Client: The target is a transcriptional regulator from Burkholderiales, possibly just one domain of it. Its sequence is: MDTLKTYLNSLAPPEQQDFAARCGTSLGYLRKAISTGQRIGESLCINIERESAGAVTCEELRPDVDWAYLRGSGAAANNETTGSEAAA

My starting binder is an antibody Fv, numbered sequentially along each chain: VH: EVQLVQSGAEVKKPGSSVKVSCKASGGTLSGYAISWVRQAPGQGLEWMGGYIFIYDTANYAQKFQGRVTITADESTSTAYMELSSLRSEDTAVYYCARGGDSGSGFNLRRHLNMAYWGQGTLVTVSS VL: DIQMTQSPSSLSASVGDRVTITCRASQSILNVLNWYQQKPGKAPKLLIYDASSLESGVPSRFSGSGSGTDFTLTISSLQPEDFATYYCQQIFGPRYTFGQGTKLEIK

Structure prediction before any mutation:
């Protein structure tokens, strides 16, 4: 959450609103989640990572989720990475 | 080892466009970012923009927004930068750069940095 | 956008000297700061990523430190091949920016 807070604060106010909209949420929701420590859903984590161009990662937002497994993508079982590979 | 090979030097008239290619060999562009950086004679480095393959997104420096287009073709491991409405101050060496490998353990920021560089393409804009 | 300011703009030093170059960001970039070396007529070379991590193949006399807004590149014992221009770069913000460069010259 500290990285998300720092990233949002680096944006001008109109850019903050635009960022939240591109993630499919509101700035108010993001600010509330930051201040309360509310868990961000996995889909929103992926959107935040993509829309921040990798500045805020899924691992930083939800360290409790096994993102490493998803990025390795069952790499042991198959080599396709699709859908939520917001990070490689 | 990955190498980035750029298209050759170009001489252009003001008002025209230039498209520089950057081909990866010994590796791929998939899963990385590719950036375009220019350097005018005697000047510092200037980031123009980049393309991030895993997000399928391009991002541009504000100075170049509207004049630069960065595209990529994964099937040929080639990225392109097109700069339009050229002026004499666009005379520069143009570099492409790709993110580095993660090493042990995944590290997204290494895939987004500029670990491998092309040889540079001199673009001269003169009347 | 996040502005990166390097200090000094140029520096003269002798082989064997300890050299320090600083870089300041206009706002926090956490540790998302890279250092590059460039010699005349050549492409830049990545030295340090994530403020302090040494890129593969880079000599251990190079080190980086700092976080937030203030960063330092150190060369512990200057070698003849280290005379070059050095750039810091942030890749945290939505648009990447380089510092203006520090030219390291032989005394």
């Amino acid at each position: 959450m500290d990285t998300l807070k720092t990233y949002l604060n680096s944006l001008a106010p109109p850019e903050q609103q635009d960022f939240a909209a591109r993630c499919g949420t509101s700035l108010g929701y993001l600010r509330k989640a930051i201040s309360t420590g509310q868990r961000i859903g996995e889909s929103l984590c992926i959107n935040i990572e993509r829309e921040s161009a990798g500045a805020v990662t899924c691992e930083e937002l939800r360290p409790d989720v096994d993102w490493a497994y998803l990025r390795g993508s069952g790499a042991a079982a198959n080599n396709e990475t699709t859908g939520s590979e917001a990070a490689a | 080892e990955v190498q980035l090979v750029q298209s050759g030097a170009e001489v252009k008239k003001p008002g025209s466009s230039v498209k520089v290619s950057c081909k990866a060999s010994g590796g791929t562009l998939s899963g990385y970012a590719i950036s375009w950086v220019r350097q005018a004679p005697g000047q510092g480095l200037e980031w123009m923009g980049g393309y991030i393959f895993i997000y399928d997104t391009a991002n541009y420096a504000q100075k170049f927004q509207g004049r630069v287009t960065i595209t990529a073709d994964e099937s040929t491991s080639t990225a392109y930068m097109e700069l339009s409405s050229l002026r004499s101050e666009d005379t520069a060496v143009y570099y492409c750069a790709r993110g580095g490998d993660s090493g042990s353990g995944f590290n997204l920021r290494r895939h987004l940095n500029m670990a491998y560089w092309g040889q540079g393409t001199l673009v001269t804009v003169s009347s | 956008d996040i502005q990166m300011t390097q200090s000094p703009s140029s520096l003269s030093a002798s082989v064997g000297d300890r050299v320090t170059i600083t870089c300041r960001a206009s706002q926090s970039i956490l540790n998302v700061l890279n250092w590059y070396q460039q010699k005349p007529g050549k492409a830049p070379k990545l030295l340090i990523y994530d403020a302090s991590s040494l890129e593969s193949g880079v000599p251990s006399r190079f080190s980086g430190s700092g976080s937030g807004t203030d960063f330092t590149l150190t060369i512990s014992s200057l070698q003849p091949e280290d005379f070059a221009t050095y750039y810091c770069q942030q890749i945290f913000g939505p648009r990447y920016t380089f510092g203006q460069g520090t030219k390291l010259e032989i005394k």

Where does it sit?

Consultant: On a largely helical surface. The light chain meets the target's N-terminal stretch, from Thr3 to Glu15, while the heavy chain covers Glu49 to Gly54 and reaches Glu60 and Arg71. All structures and binding changes here are computed predictions, not measurements.

Client: What would you expect heavy I52T/F106Y/N107A/L108F to do to binding?

Consultant: Probably weaken it. The pose shifts and heavy position 52 loses target Ala53. In CDR-H3, Tyr106 trades target Arg71 for Glu59, while Phe108 leaves Glu49 and Gly54 for Arg71. Light Phe92 also loses target Thr3. No single swap can be blamed.

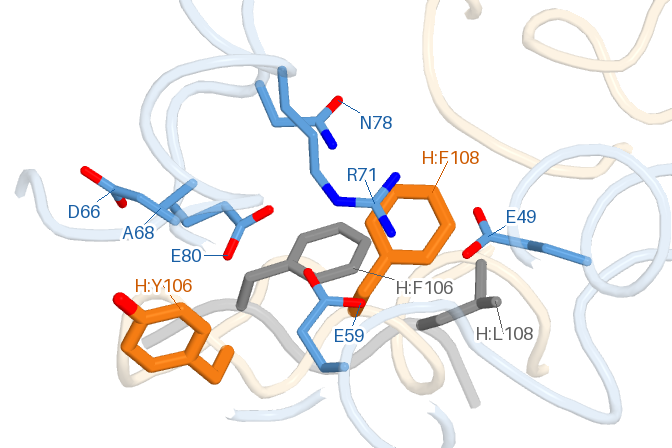
Heavy L108F and F106Y near target Glu49, Glu59 and Arg71, with old side chains gray, new ones orange and target residues blue. Dashes in these pictures mark polar contacts in a single prediction; the description keeps to bonds found in a majority of the models.

Client: Does heavy F106I with light R95Y bind better or worse than the running best?

Consultant: Worse, by prediction. Heavy Ile106 still rests against target Arg71, but light Tyr95, in CDR-L3, cannot replace arginine's salt bridge to target Glu15, and the pose moves. The missing charge is a plausible cause.

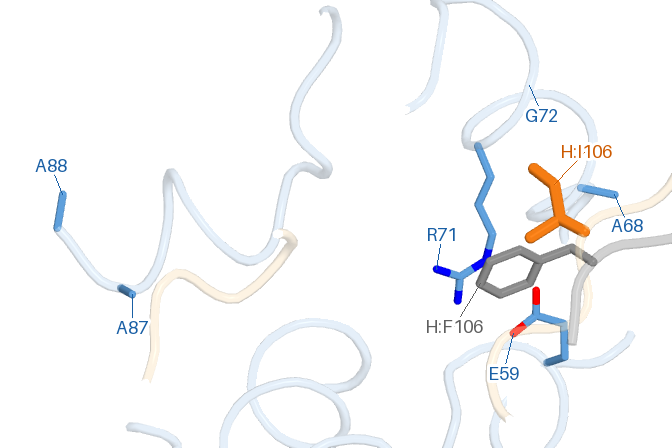
Heavy F106I near target Glu59, Ala68 and Arg71.

Client: Does light P94F/R95P outperform the running best?

Consultant: No, it is predicted to underperform badly. Light Phe94 keeps target Leu11 and adds Ala12, but the Glu15 salt bridge goes and light Phe92 slips off target Thr3. Moving a rigid proline along the loop may also reshape it.

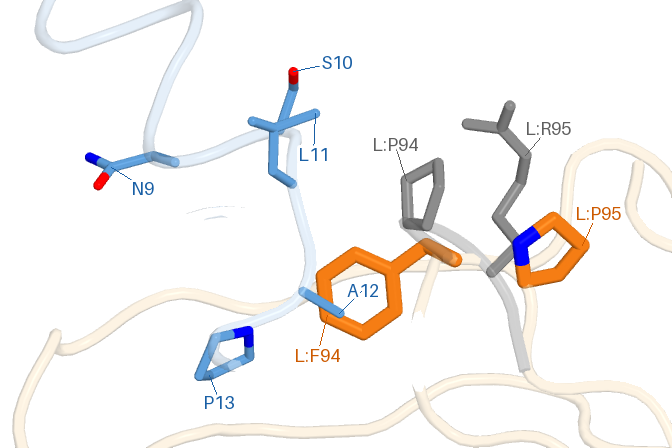
Light P94F and R95P near target Leu11 and Ala12, with the old binder laid onto the new pose.

Client: What is the expected outcome of light L30D/P94L?

Consultant: Likely severely impaired. No reliable binding arrangement emerges. Light Leu30, in CDR-L1, normally covers target Thr3 and Thr6, and light Pro94 lies against target Leu11. Putting a charge into that packing, or losing proline's stiffness, could be responsible.

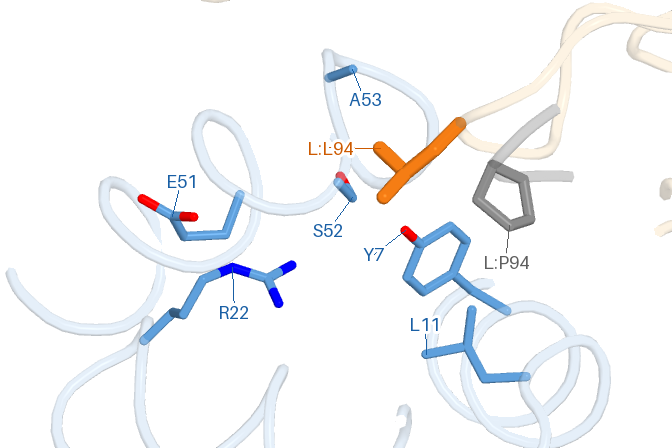
Light P94L near target Tyr7, Leu11 and Ala53.

Client: What might heavy H111F/L112I do to binding strength?

Consultant: Probably nothing, although the pose shifts. Heavy position 111 has no stable contact either way. Heavy Leu112 sits against target Gly54, whereas isoleucine only grazes Ala53 and Gly54, so that contact seems to matter little.

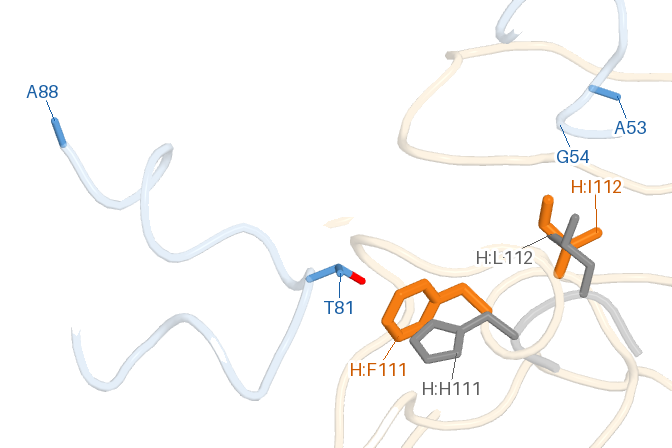
Heavy H111F and L112I near target Ala53 and Gly54.

Client: Is binding better or worse with heavy Y55N/F106V/L108I and light S28A?

Consultant: Much worse in the prediction, with no trustworthy placement. Heavy Tyr55, in CDR-H2, normally hydrogen-bonds to target Glu49 and spreads across Glu49, Arg50, Ala53 and Gly54. Asparagine lacks that broad ring, though the accompanying swaps cloud the blame.

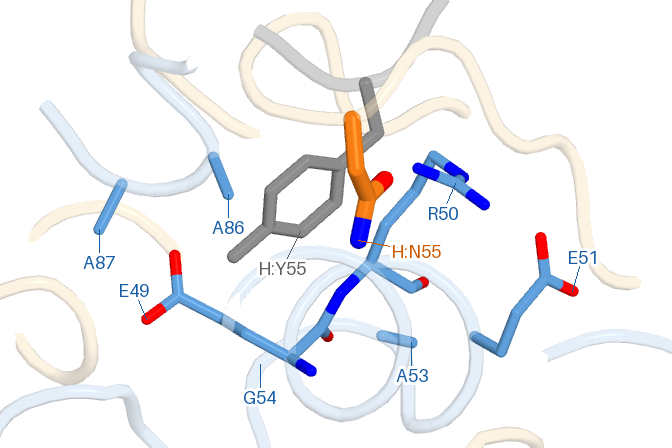
Heavy Y55N near target Glu49, Arg50, Ala53 and Gly54, with the variant laid onto the earlier design's pose.

Client: Does heavy G31N/D56G/L108I/H111L outperform the running best?

Consultant: Yes, it is predicted to, and it becomes the running best. In a shifted pose, heavy Ile108 packs against target Thr57 instead of Glu49 and Gly54. Heavy Asn31 brushes target Asn78, while heavy positions 56 and 111 stay out of steady contact. Isoleucine's branched shape may suit the threonine, or removing heavy Asp56 may ease repulsion from an acidic surface, but neither is isolated.

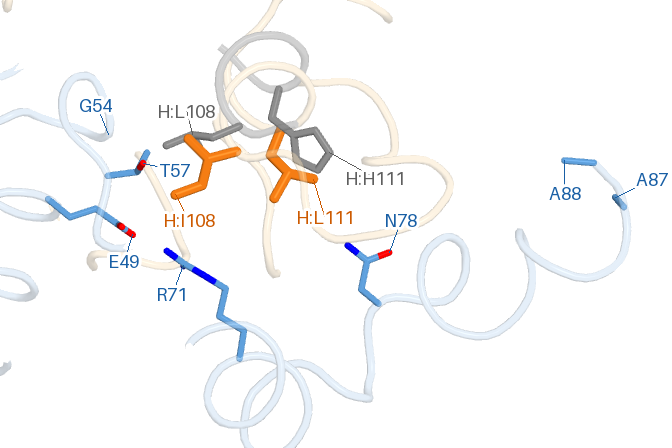
Heavy L108I and H111L near target Glu49, Gly54 and Thr57.

Client: How should heavy G105I/I108F compare with that new running best?

Consultant: Its binding is likely far weaker. Heavy Phe108 abandons target Thr57 for Arg71, and heavy Ile105 finds no lasting contact. The ring may be too bulky for isoleucine's place, or the loop may need its glycine.

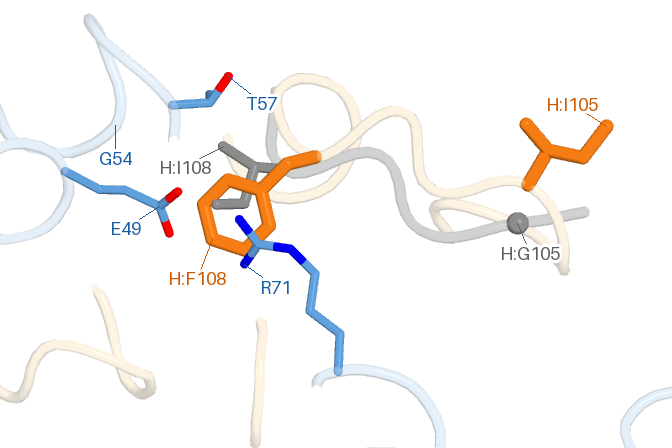
Heavy I108F and G105I near target Thr57 and Arg71.

Client: What would you expect from heavy D101E with light Q27N?

Consultant: Probably stronger binding, so both swaps carry forward into the running best. Light Asn27, in CDR-L1, lies against target Ser10 as glutamine does, and heavy position 101 has no steady contact before or after. The contacts do not explain the gain.

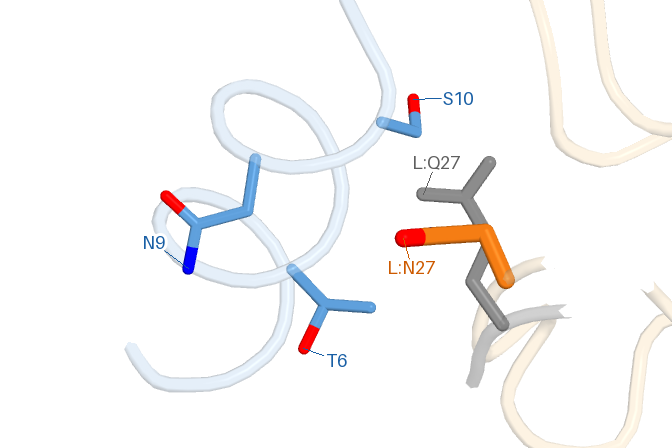
Light Q27N near target Thr6, Asn9 and Ser10.

Client: Does heavy Y55F with light S28G leave binding better or worse?

Consultant: Worse, as modelled. Heavy Phe55 keeps the ring's packing but lacks the hydroxyl that bonds to target Glu49. Light position 28 skims target Thr6 either way. The shifted pose brings heavy Ile108 onto target Glu49 and lets heavy Arg109 hydrogen-bond to the target's Ala55 backbone, apparently without compensating.

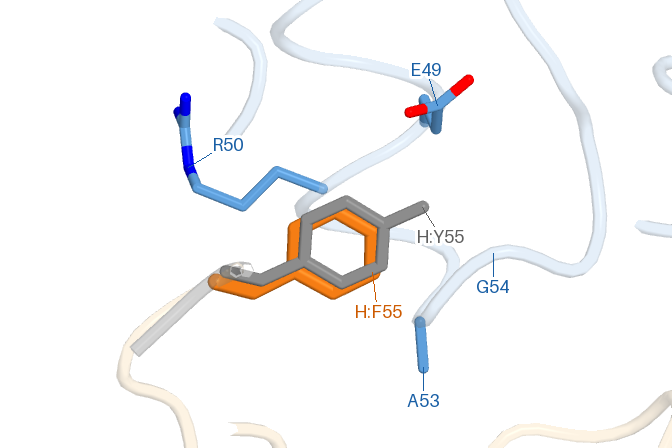
Heavy Y55F near target Glu49, Arg50, Ala53 and Gly54.

Client: Does heavy S102R/G103K/G105M with light G93N beat the running best?

Consultant: No, it is expected to fall far short, despite new contacts. Heavy Met105 reaches target Ala68 and Arg71, and light Asn93 hydrogen-bonds to target Ser10, but the pose changes and light Pro94 leaves target Leu11 for Ala53. Replacing these glycines may restrict the loop shapes available.

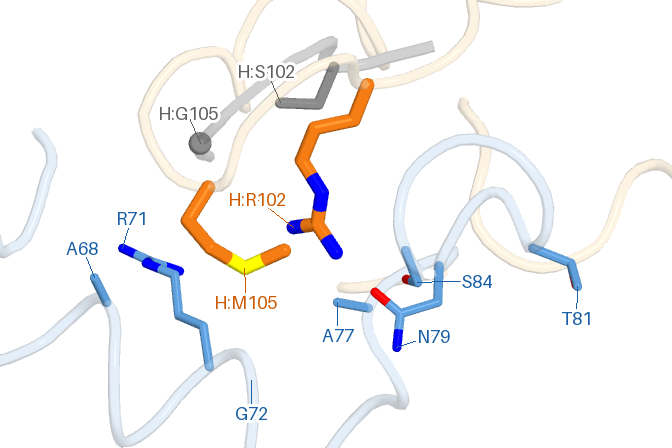
Heavy G105M and S102R near target Ala68, Arg71 and Gly72.

Client: What is the outlook for heavy N31L with light N27L/L30Y/F92T?

Consultant: Binding is likely much impaired. Light Phe92 spans target Thr3, Thr6, Tyr7 and Ala55, whereas the smaller threonine keeps only Thr6. Light Tyr30 gives up target Thr3 and Thr6 and scarcely reaches Asp2. The other swaps change contacts little, so lost hydrophobic packing seems the likeliest explanation.

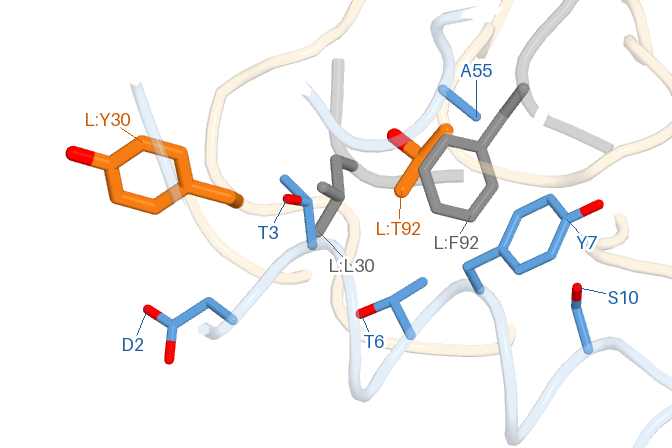
Light F92T and L30Y near target Thr3, Thr6, Tyr7 and Ala55.

Client: What would heavy S102R/G105I do to binding, if anything?

Consultant: Probably nothing. The pose adjusts and heavy Arg102 gains a hydrogen bond to the target's Arg71 backbone, while heavy Ile105 has no stable partner. Since G105I is tolerated here, I108F looks the likelier cause of their earlier joint loss.

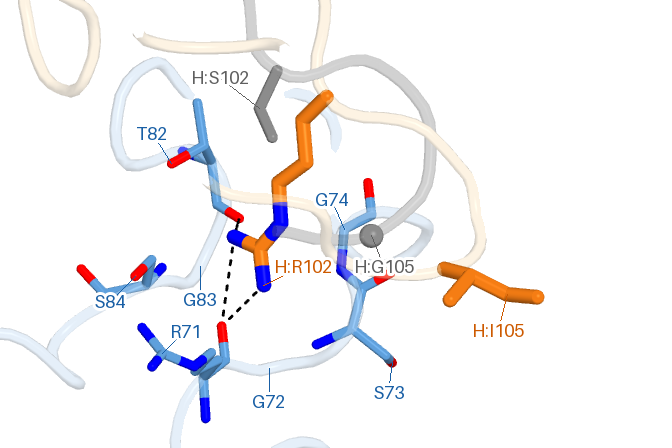
Heavy S102R and G105I near target Arg71 and Gly72.

Client: Better or worse with heavy S102T/L112F and light F92H/R95Q?

Consultant: Far worse, by prediction, and no dependable pose forms. Light His92 is more polar than the phenylalanine covering the target's first helix, and neutral light Gln95 cannot make the salt bridge to target Glu15. Either could matter, as could the heavy swaps.

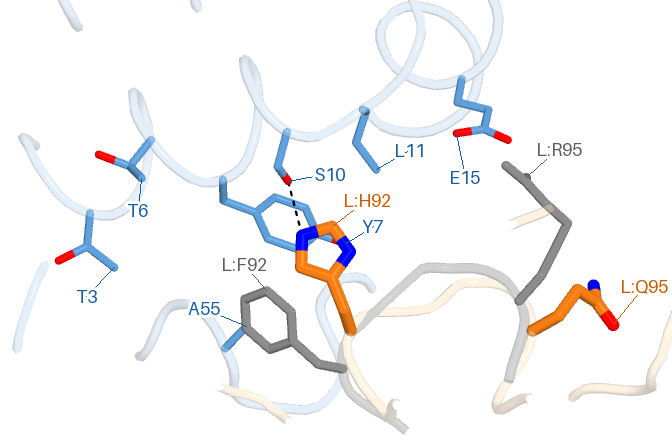
Light F92H and R95Q near target Thr6, Tyr7, Glu15 and Ala55.

Client: Does heavy N31R with light S28G outperform the running best?

Consultant: No, they are predicted to perform alike. Heavy position 31 loses only a glancing contact with target Ala76, and light Gly28 still skims target Thr6. With S28G tolerated, the earlier Y55F/S28G loss points toward the missing hydroxyl.

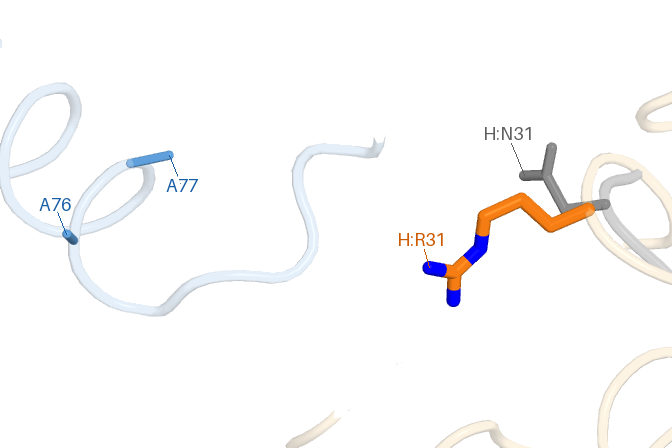
Heavy N31R near target Ala76 and Ala77.

Client: What outcome do you expect for heavy I108V with light N27R?

Consultant: Likely impaired binding. The shorter heavy Val108 loses target Thr57 and only grazes Glu49 and Arg71. Light Arg27 loosens the contact with target Ser10, and light Pro94 loses target Tyr7 as the pose moves. New contacts from heavy Arg109 and Leu112 seem not to make up for this.

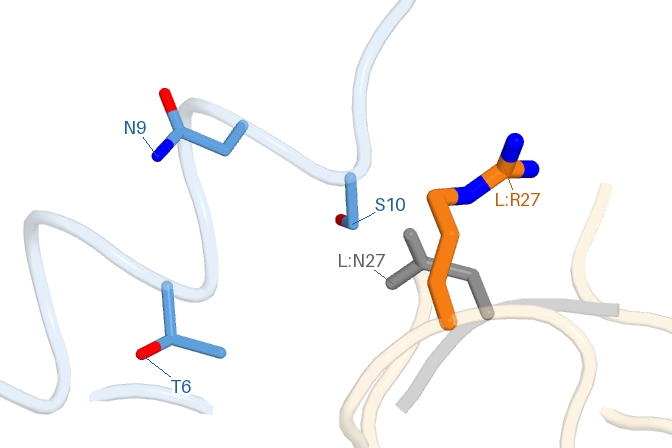
Light N27R near target Thr6, Asn9 and Ser10.

Client: Which design comes out best overall?

Consultant: The one with heavy G31N/D56G/D101E/L108I/H111L and light Q27N. Its interface is confidently modelled, and it is predicted to bind better than the start: VH: EVQLVQSGAEVKKPGSSVKVSCKASGGTLSNYAISWVRQAPGQGLEWMGGYIFIYGTANYAQKFQGRVTITADESTSTAYMELSSLRSEDTAVYYCARGGESGSGFNIRRLLNMAYWGQGTLVTVSS VL: DIQMTQSPSSLSASVGDRVTITCRASNSILNVLNWYQQKPGKAPKLLIYDASSLESGVPSRFSGSGSGTDFTLTISSLQPEDFATYYCQQIFGPRYTFGQGTKLEIK

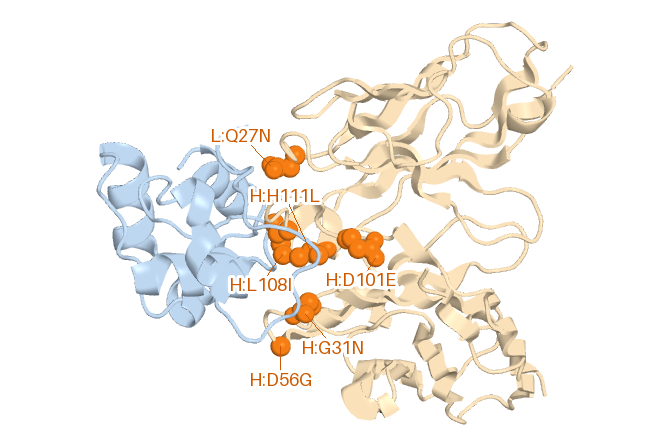
The whole final complex, with the target pale blue, the binder pale orange and side chains that differ from the start as orange spheres.

Client: So what does this target want from a binder?

Consultant: The predictions favor hydrophobic packing supported by well-placed polar bonds. On the light chain, that means leucine at 30 and phenylalanine at 92 over the target's first helix, proline at 94 against target Tyr7 and Leu11, arginine at 95 for Glu15, and asparagine at 27 beside Ser10.

On the heavy chain, they favor tyrosine at 55, with its ring over target Glu49 to Gly54 and its hydroxyl bonded to Glu49, and a medium-sized branched isoleucine at 108 against Thr57. Heavy Ile52, Phe106 and Arg109 complete the interface at target Ala53, Arg71 and Glu60, though Arg109 is never varied.

They argue against polar replacements at light 30 or 92, losing the charge at light 95, and phenylalanine at heavy 55 or 108. Extra contacts alone do not reliably help. Because the swaps all come in groups, each preference remains an inference.